User: The target is an XRE family transcriptional regulator from Bacillaceae, possibly just one domain of it.

Target sequence: MLFTIGQSLRMLRFKKNLTQLEVARNIGISVNSLSRYENDERFPKKKVIEKLADFYGVEVNQILINAYTSEENGEGMN

Starting antibody Fv, with heavy (H:) and light (L:) chains each numbered sequentially: VH: EVQLVESGGGLVQPGGSLRLSCAASGFTFSSYHMSWVRQAPGKGPEWVANIYHDGSKIHYVDSVKGRFTISRDNAKNSLYLQMNSLRAEDTAVYYCARLLVSFSPLDYWGQGTLVTVSS VL: DIQMTQSPSSLSASVGDRVTVTCRASEFIYNRLNWYQQKPGKAPKVLIYAADKLQSGVPSRFSGSGSGTDFTLTISSLQPEDFATYYCQQVQSLPYTFGQGTKLEIK

Predicted starting complex, target first:
Amino acid sequence: MLFTIGQSLRMLRFKKNLTQLEVARNIGISVNSLSRYENDERFPKKKVIEKLADFYGVEVNQILINAYTSEENGEGMN
Amino acid sequence: EVQLVESGGGLVQPGGSLRLSCAASGFTFSSYHMSWVRQAPGKGPEWVANIYHDGSKIHYVDSVKGRFTISRDNAKNSLYLQMNSLRAEDTAVYYCARLLVSFSPLDYWGQGTLVTVSS
Amino acid sequence: DIQMTQSPSSLSASVGDRVTVTCRASEFIYNRLNWYQQKPGKAPKVLIYAADKLQSGVPSRFSGSGSGTDFTLTISSLQPEDFATYYCQQVQSLPYTFGQGTKLEIK
Repeated sequence: MLFTIGQSLRMLRFKKNLTQLEVARNIGISVNSLSRYENDERFPKKKVIEKLADFYGVEVNQILINAYTSEENGEGMN
Repeated sequence: EVQLVESGGGLVQPGGSLRLSCAASGFTFSSYHMSWVRQAPGKGPEWVANIYHDGSKIHYVDSVKGRFTISRDNAKNSLYLQMNSLRAEDTAVYYCARLLVSFSPLDYWGQGTLVTVSS
Repeated sequence: DIQMTQSPSSLSASVGDRVTVTCRASEFIYNRLNWYQQKPGKAPKVLIYAADKLQSGVPSRFSGSGSGTDFTLTISSLQPEDFATYYCQQVQSLPYTFGQGTKLEIK
């Protein structure tokens, strides 16, 4: 079972007990953009993923790997 | 082998209702997001709705919001589309399709079921 | 909404030809583009995902390229079973949108 990007981001935010507005302000994006990312409505660009990873203190692949990749052999969808 | 089989299509008058079903087999249904995609005669496909593997999140294309309801029953390996207030522009072949997660391709599609909305 | 414009709308080709079809997005979609093949009376079947990744079980004569807004599907040596309609799809943002298709016909 893979988490989506939105699910991973929401879990990271909930662990820190922060609102979407607080996170968006800290990394320099609109709250609407963060809401769309957390609801899987728009895929965040690489720079935004990097800012979120840095803010939450995790590696980028902890956000993307949960959303994307099959680790077995990568032959299907990533 | 992955199989998706749609049913419930037919001829209905404008303003009418129809319920589509999709029976899934050959994979762990509860591990995958599901979609409905429709294709009007002679046109390209149009994404209609998504539902998460556990039913926790649903998305609709704006043209069907308030009229269509996607649902799933993981115990029965089934996906549904309740269509109300049907319009002529809803006429299409309706496919159920599987996706691993959001933003993934639709990797398996059913054969489709035809919905015709006409006086 | 992101509009996907395919060209050409149709083309005729012979078995063995190299064929290219193009897809343009109205916004930057990075590599969030899939290609599908559809034969008459059948559902679409995914060929390429993430702009250039070949789906499992798809022949290697199919390839995808491009990023940003301009994308290309190439069939290196056309086979009889490749005559179909081809669609691109963006998955950058909802609503996911498809192109209107390119019909590939036998000459």

Model: All structures and binding changes here are computed predictions, not observations.

User: The first mutant has valine in place of H:Leu100, phenylalanine in place of H:Val101, asparagine in place of H:Phe103 and tryptophan in place of L:Arg32. Do these tend to improve or spoil binding?

Model: In CDR-H3, H:Leu100 touches target Leu2, H:Val101 touches Thr4, and H:Phe103 lies along Asp40 to Phe43. L:Arg32, in CDR-L1, also meets Phe43; unprefixed residues are always the target's. The replacements are predicted to spoil binding badly, leaving no reliable pose. Losing the broad contact of H:Phe103 could contribute, but no replacement is isolated.

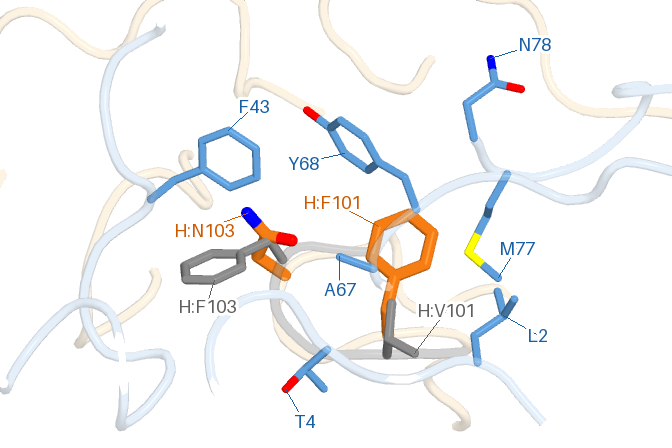
Phenylalanine at H:101 and asparagine at H:103 are overlaid on the earlier pose near Thr4 and Phe43, with old side chains gray, new ones orange and target residues blue. Only one of the repeated predictions is pictured each time, with dashes for its possible hydrogen bonds; a bond that most other predictions lack is treated as absent in the text.

User: Tell me what phenylalanine in place of H:His33, a CDR-H1 residue grazing Thr4, does to affinity.

Model: It leaves predicted affinity about unchanged. The ring settles against Thr4, but the binder moves and H:Val101 loses that residue, so one contact seems to replace another. The starting design remains the running best.

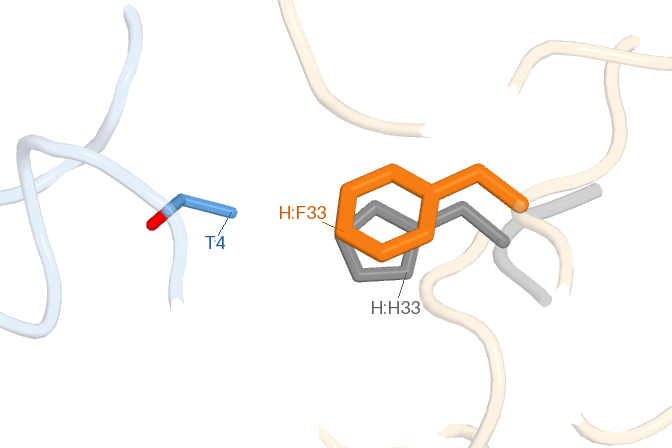
Phenylalanine in place of H:His33 is shown with Thr4.

User: Does phenylalanine in place of both L:Tyr30, which rests on Lys45, and framework L:Tyr49, which brushes Gly74, reduce binding?

Model: Yes, predicted binding falls sharply, and no dependable complex emerges. Each replacement removes only a hydroxyl, and neither tyrosine has a modelled hydrogen bond to the target, so the contacts don't explain it.

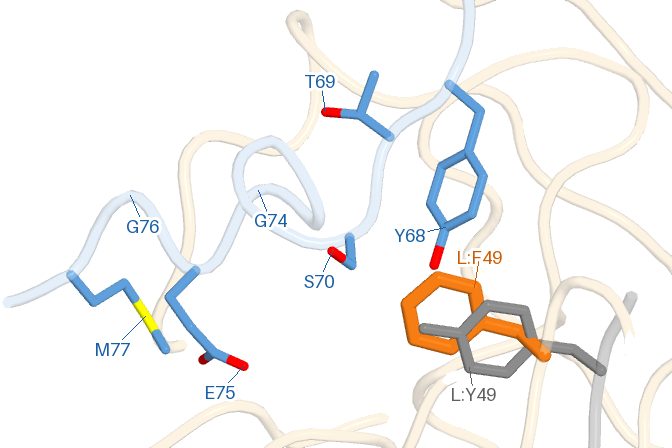
Phenylalanine in place of L:Tyr49 is shown near Gly74, Glu75 and Gly76.

User: I'm worried leucine in place of L:Gln92 might wreck binding. This CDR-L3 residue hydrogen-bonds to the Phe43 backbone through both its backbone and its side chain. Should I be?

Model: Yes, binding is predicted to worsen greatly, with no credible placement. Leucine keeps the backbone groups but has no amide, which suggests that the side-chain hydrogen bond matters.

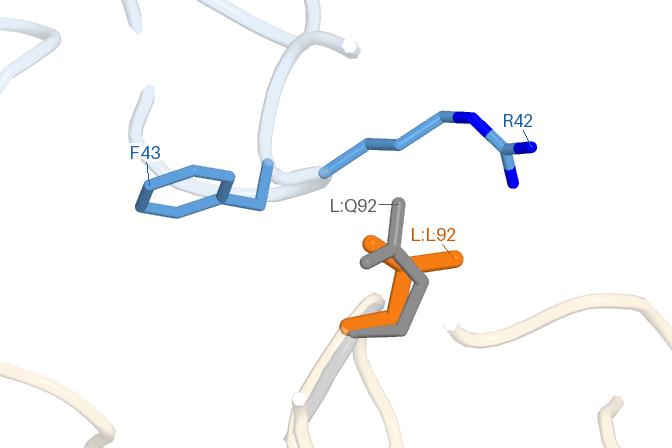
Leucine in place of L:Gln92 is overlaid on the earlier pose by Arg42 and Phe43.

User: Do tyrosine in place of H:Ser31, which has no lasting contact, and proline in place of L:Arg32, against Phe43, improve or spoil binding?

Model: They are expected to spoil it severely, and the pose becomes uncertain. Proline may bend CDR-L1 and give Phe43 less surface, though the bulky tyrosine could also be responsible.

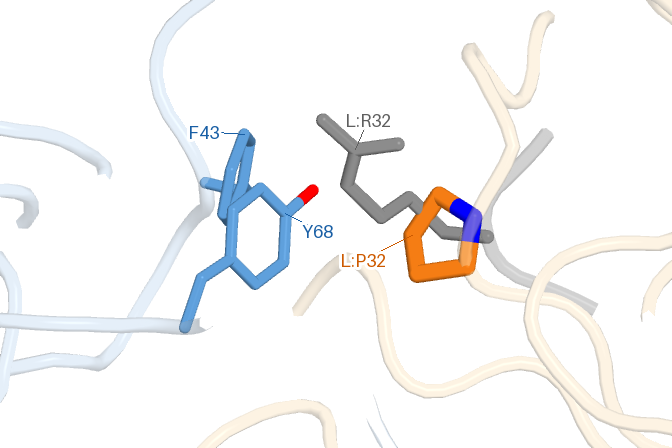
Proline in place of L:Arg32 is overlaid on the earlier pose near Phe43 and Tyr68.

User: Take threonine in place of H:Ser30, isoleucine in place of H:Leu100, proline in place of L:Arg32 and lysine in place of L:Ser93. H:Ser30 has no steady partner, while the others touch Leu2, Phe43 and Arg42, respectively. What happens to affinity?

Model: Predicted affinity drops steeply, without a trustworthy pose. The proline is again a suspect, as is a positive lysine beside Arg42, but their effects can't be separated here.

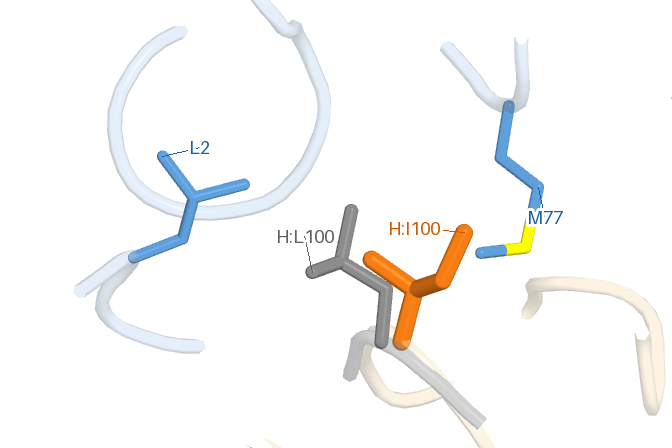
Isoleucine in place of H:Leu100 is overlaid on the earlier pose near Leu2 and Met77.

User: Does proline in place of H:Ser102, which sits against Asp40, reduce binding?

Model: No, it greatly increases predicted binding, and this mutant becomes the running best. Proline keeps Asp40 and also reaches Thr4, which H:Val101 gives up. Its ring probably supplies a snug surface while stiffening CDR-H3 in a suitable shape.

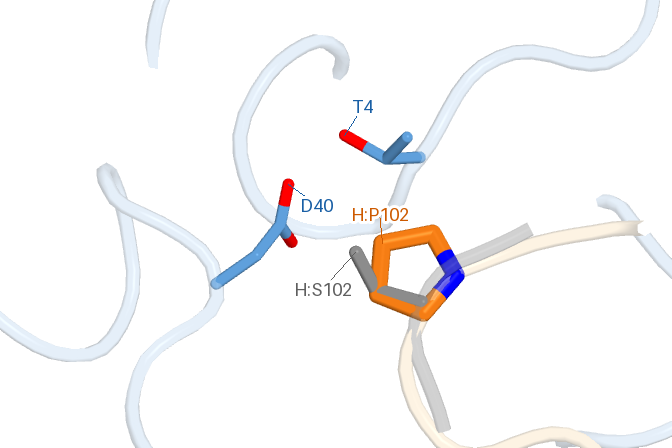
Proline in place of H:Ser102 is shown by Thr4 and Asp40, with the old binder overlaid on the new pose.

User: Should I worry about glutamine in place of H:Phe103, asparagine in place of both L:Tyr30 and L:Leu94, and glutamate in place of L:Gln92?

Model: H:Phe103 covers Asp40 to Phe43, L:Tyr30 now only skims Lys45, and L:Gln92 bonds to Phe43. L:Leu94 rests on Glu41 and pairs with its backbone. Yes, predicted binding is far worse, with no settled pose. Together the replacements remove nonpolar surface and a side-chain hydrogen-bond donor, which plausibly loosens the hold on this loop.

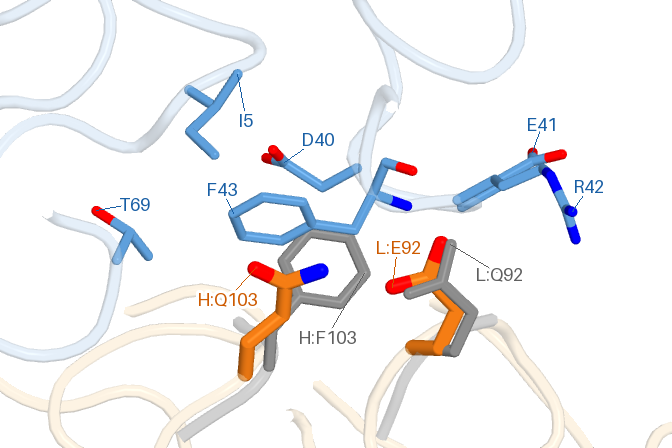
Glutamine at H:103 and glutamate at L:92 are overlaid on the earlier pose along Asp40 to Phe43.

User: H:Tyr52, in CDR-H2, touches Thr4 and Asp40 and hydrogen-bonds to the latter. Does leucine in its place, with lysine in place of L:Leu94 at Glu41, improve or spoil binding?

Model: The pair is predicted to spoil it heavily, leaving the placement unresolved. Leucine cannot supply the bond to Asp40, and any attraction between lysine and Glu41 seems insufficient. Either replacement could be responsible.

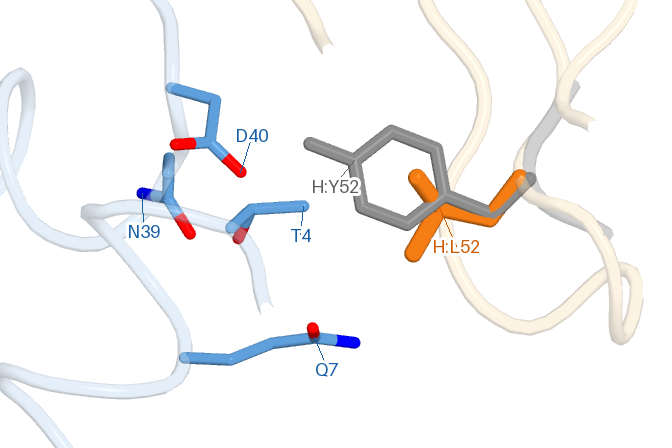
Leucine in place of H:Tyr52 is overlaid on the earlier pose near Thr4 and Asp40.

User: Tell me what glycine in place of L:Ser93, beside Arg42, and alanine in place of L:Leu94, beside Glu41, do to affinity.

Model: They lower computed affinity a great deal, and no convincing complex forms. Both side chains shrink, and glycine may also slacken the backbone that pairs with the target.

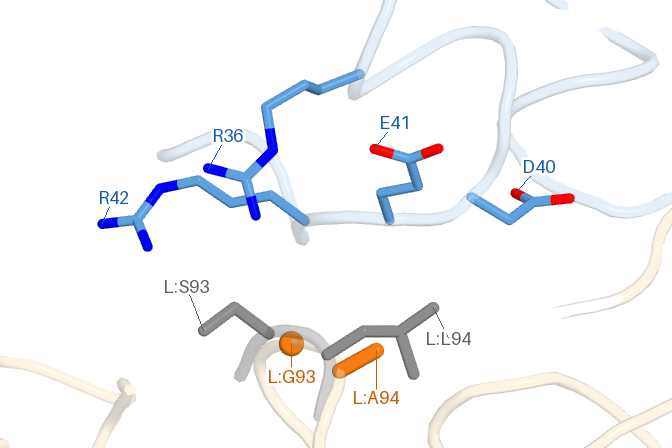
Glycine at L:93 and alanine at L:94 are overlaid on the earlier pose near Glu41 and Arg42.

User: Is binding reduced by leucine in place of H:Tyr52, valine in place of both H:Ser104 and L:Leu94, and arginine in place of L:Tyr30?

Model: H:Tyr52 holds Thr4 and Asp40, H:Ser104 has no regular partner, L:Leu94 meets Glu41 and L:Tyr30 grazes Lys45. Yes, predicted binding is much reduced, with no reliable arrangement. Losing the Asp40 hydrogen bond is again plausible as a cause, but L:Leu94 changes in both mutants that lose it.

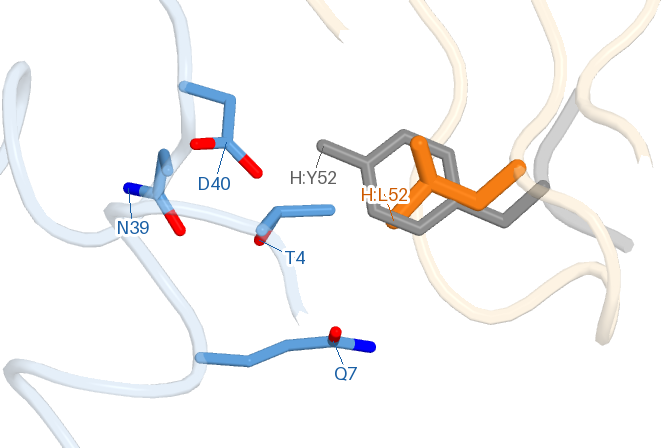
Leucine in place of H:Tyr52 is overlaid on the earlier pose by Thr4, Gln7, Asn39 and Asp40.

User: I'm worried about lysine in place of L:Ser93 on its own, where serine touches Arg42. Should I be?

Model: Yes, this alone is predicted to weaken binding drastically and leave the pose in doubt. A long, positive side chain probably crowds or repels Arg42. It could also account for the earlier loss in the mutant containing this lysine.

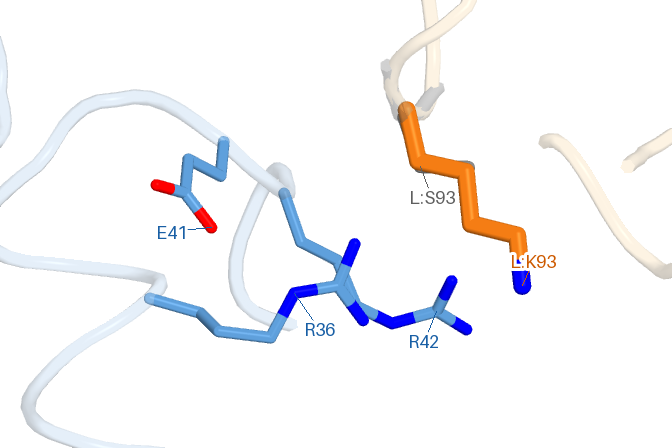
Lysine in place of L:Ser93 is overlaid on the earlier pose near Arg36, Glu41 and Arg42.

User: H:Lys57, in CDR-H2, touches and hydrogen-bonds to Asn39, close to the like-charged Arg10. Does arginine in its place, plus arginine in place of L:Ser93 at Arg42, improve or spoil binding?

Model: Modelled binding is badly spoiled, with no clear pose. Arginine at L:93 may share lysine's difficulty, so this says little about H:57 itself.

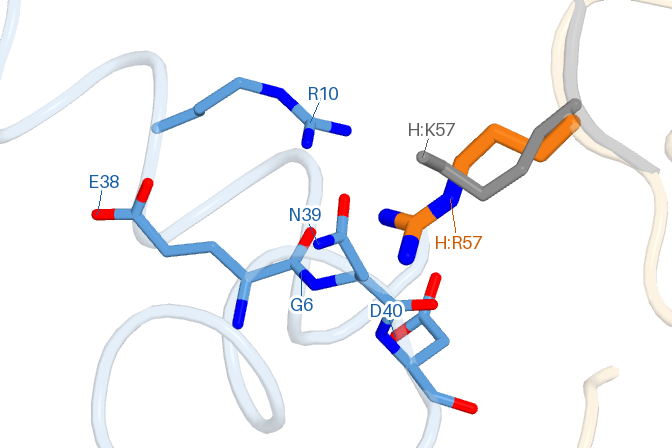
Arginine in place of H:Lys57 is overlaid on the earlier pose near Arg10 and Asn39.

User: What happens to affinity with arginine in place of H:Val101, now against Leu2 and Asn66, and phenylalanine in place of L:Arg32, against Phe43?

Model: Predicted affinity plainly rises, giving a new running best. The binder repositions: arginine lies against Asn66 and Tyr68, phenylalanine keeps Phe43, and H:His59 picks up Asp40. Arginine's reach and an aromatic partner for Phe43 could each help, but neither is tried alone.

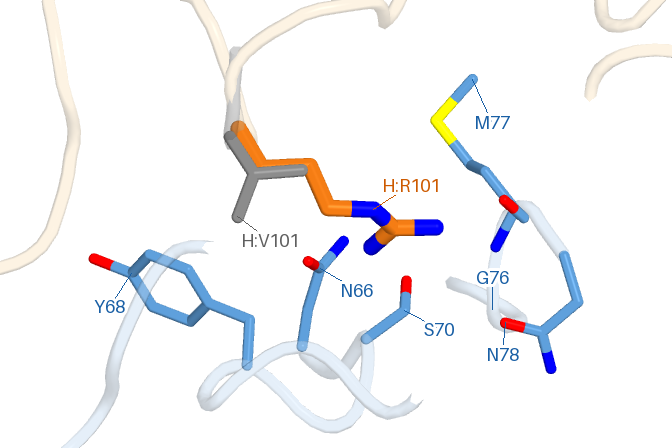
Arginine in place of H:Val101 is shown near Asn66 and Tyr68, with the old binder overlaid on the new pose.

User: Is binding reduced by phenylalanine in place of both H:His33 and H:Leu106, arginine in place of H:Pro105 and threonine in place of L:Tyr30?

Model: H:His33 grazes Thr4, L:Tyr30 is resting on Lys45 again, and the CDR-H3 pair have no stable contacts. No, predicted binding clearly increases, and this becomes the running best. In a shifted pose, H:Arg105 forms salt bridges with Glu72 and Glu75, H:Arg101 also bridges to Glu75, and H:Leu100 reaches Glu72. H:Phe33 leans on Thr4, L:Thr30 just brushes Asn78, and H:Phe106 finds no steady partner. Charge pairing is a likely explanation, though the gain belongs to the whole set.

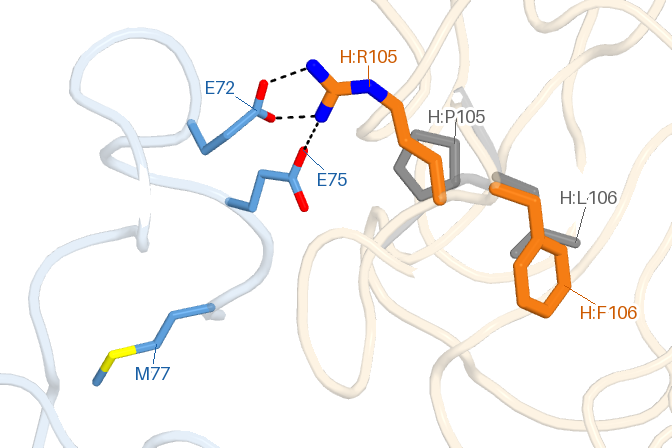
Arginine at H:105 and phenylalanine at H:106 are shown with Glu72, Glu75 and Met77.

User: Might tyrosine in place of H:Phe103, which now covers Ile5 as well as Asp40 to Phe43, wreck binding?

Model: No, it seems to leave predicted binding about the same. Tyrosine adds hydrogen bonding to the backbone from Asp40 to Phe43 but no longer presses against Ile5 or Glu41. H:Leu100 loses Glu72, H:Arg101 loses its packing against Glu75, and H:Ser104 loses a hydrogen bond there. Gains and losses apparently cancel, and the running best keeps phenylalanine.

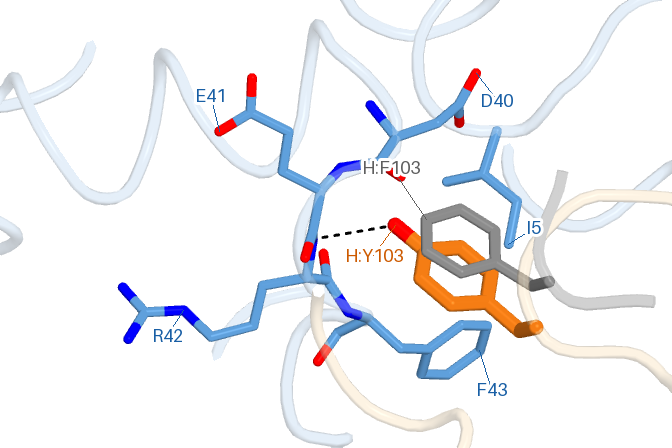
Tyrosine in place of H:Phe103 is shown with Ile5 and Asp40 to Phe43.

User: Do glycine in place of H:Ser31, proline in place of H:Ser104, asparagine in place of H:Arg105 and arginine in place of L:Gln92 improve or spoil binding?

Model: H:Ser31 has no firm contact, H:Ser104 bonds to Glu75, H:Arg105 bridges Glu72 and Glu75, and L:Gln92 bonds to Phe43. The set is predicted to spoil binding severely, with no dependable pose. It probably disturbs both the acidic patch and the Phe43 contact.

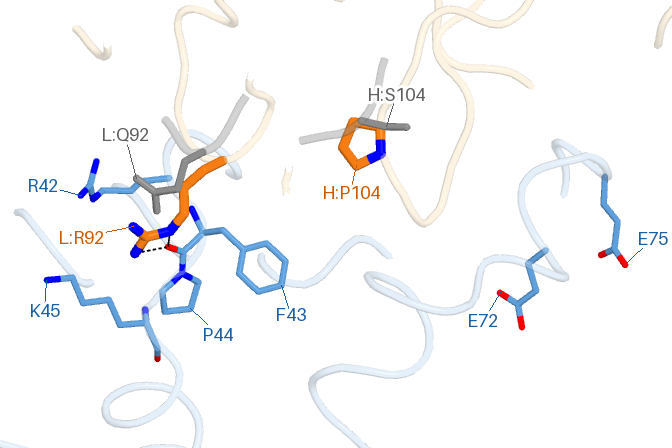
Arginine at L:92 and proline at H:104 are shown with Arg42, Phe43, Glu72 and Glu75.

User: Tell me what glutamate in place of H:Ser104 and tyrosine in place of L:Leu94 do to affinity. The serine bonds to Glu75, while the leucine rests on Glu41 and uses its backbone to bond to Glu41 and Arg36.

Model: They lower predicted affinity greatly, and the binder shifts. Tyrosine touches Asp40 and Glu41, keeping the Glu41 backbone bond but not the Arg36 one, while glutamate merely skims Tyr68. H:His59 gains Glu41 and L:Glu27 bridges to Arg42, but H:Leu100 loses Glu72 and H:Arg101 loses Glu75, salt bridge included. The new negative charge may repel the acidic patch, though tyrosine's bulk could contribute.

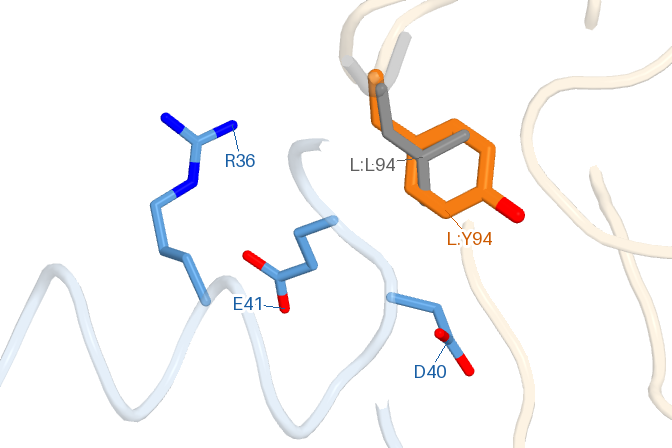
Tyrosine in place of L:Leu94 is shown with Arg36, Asp40 and Glu41.

User: Which design is best overall, and what does this target want?

Model: The best carries H:Phe33, H:Arg101, H:Pro102, H:Arg105, H:Phe106, L:Thr30 and L:Phe32. It is predicted to bind far better than the start, with a confidently modelled interface.

Its sequences are: VH: EVQLVESGGGLVQPGGSLRLSCAASGFTFSSYFMSWVRQAPGKGPEWVANIYHDGSKIHYVDSVKGRFTISRDNAKNSLYLQMNSLRAEDTAVYYCARLLRPFSRFDYWGQGTLVTVSS VL: DIQMTQSPSSLSASVGDRVTVTCRASEFITNFLNWYQQKPGKAPKVLIYAADKLQSGVPSRFSGSGSGTDFTLTISSLQPEDFATYYCQQVQSLPYTFGQGTKLEIK

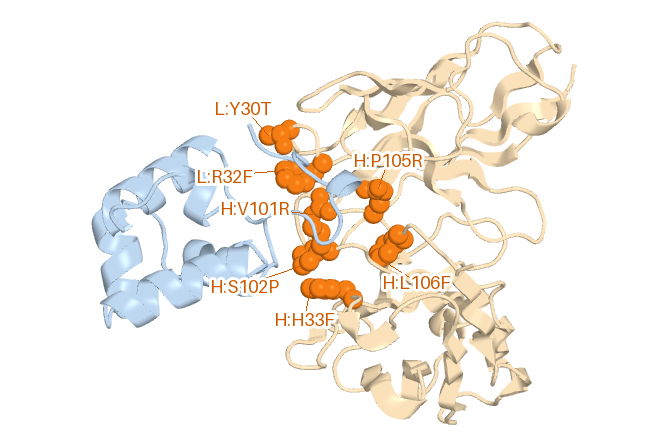
The final complex shows the target in pale blue, the binder in pale orange and the changed side chains as orange spheres.

The predictions favor a close fit along target Asn39 to Phe43. That means an aromatic ring at H:103, glutamine at L:92 for the Phe43 backbone, small serine at L:93 beside Arg42, and proline at H:102 against Thr4 and Asp40, the clearest single gain. H:Tyr52 bonds to Asp40, H:Lys57 and H:His59 bond to Asn39, and L:Leu94 pairs with Glu41. These look worth keeping, although none is varied alone.

On evidence from combined replacements, the predictions also favor phenylalanine at L:32 against Phe43, and arginines at H:101 and H:105 facing Glu72 and Glu75, with H:Ser104 bonding alongside. They disfavor leucine at L:92 and a long positive side chain at L:93. Less certainly, they argue against proline at L:32, negative charge at H:104, and giving up the ring at H:52 or H:103.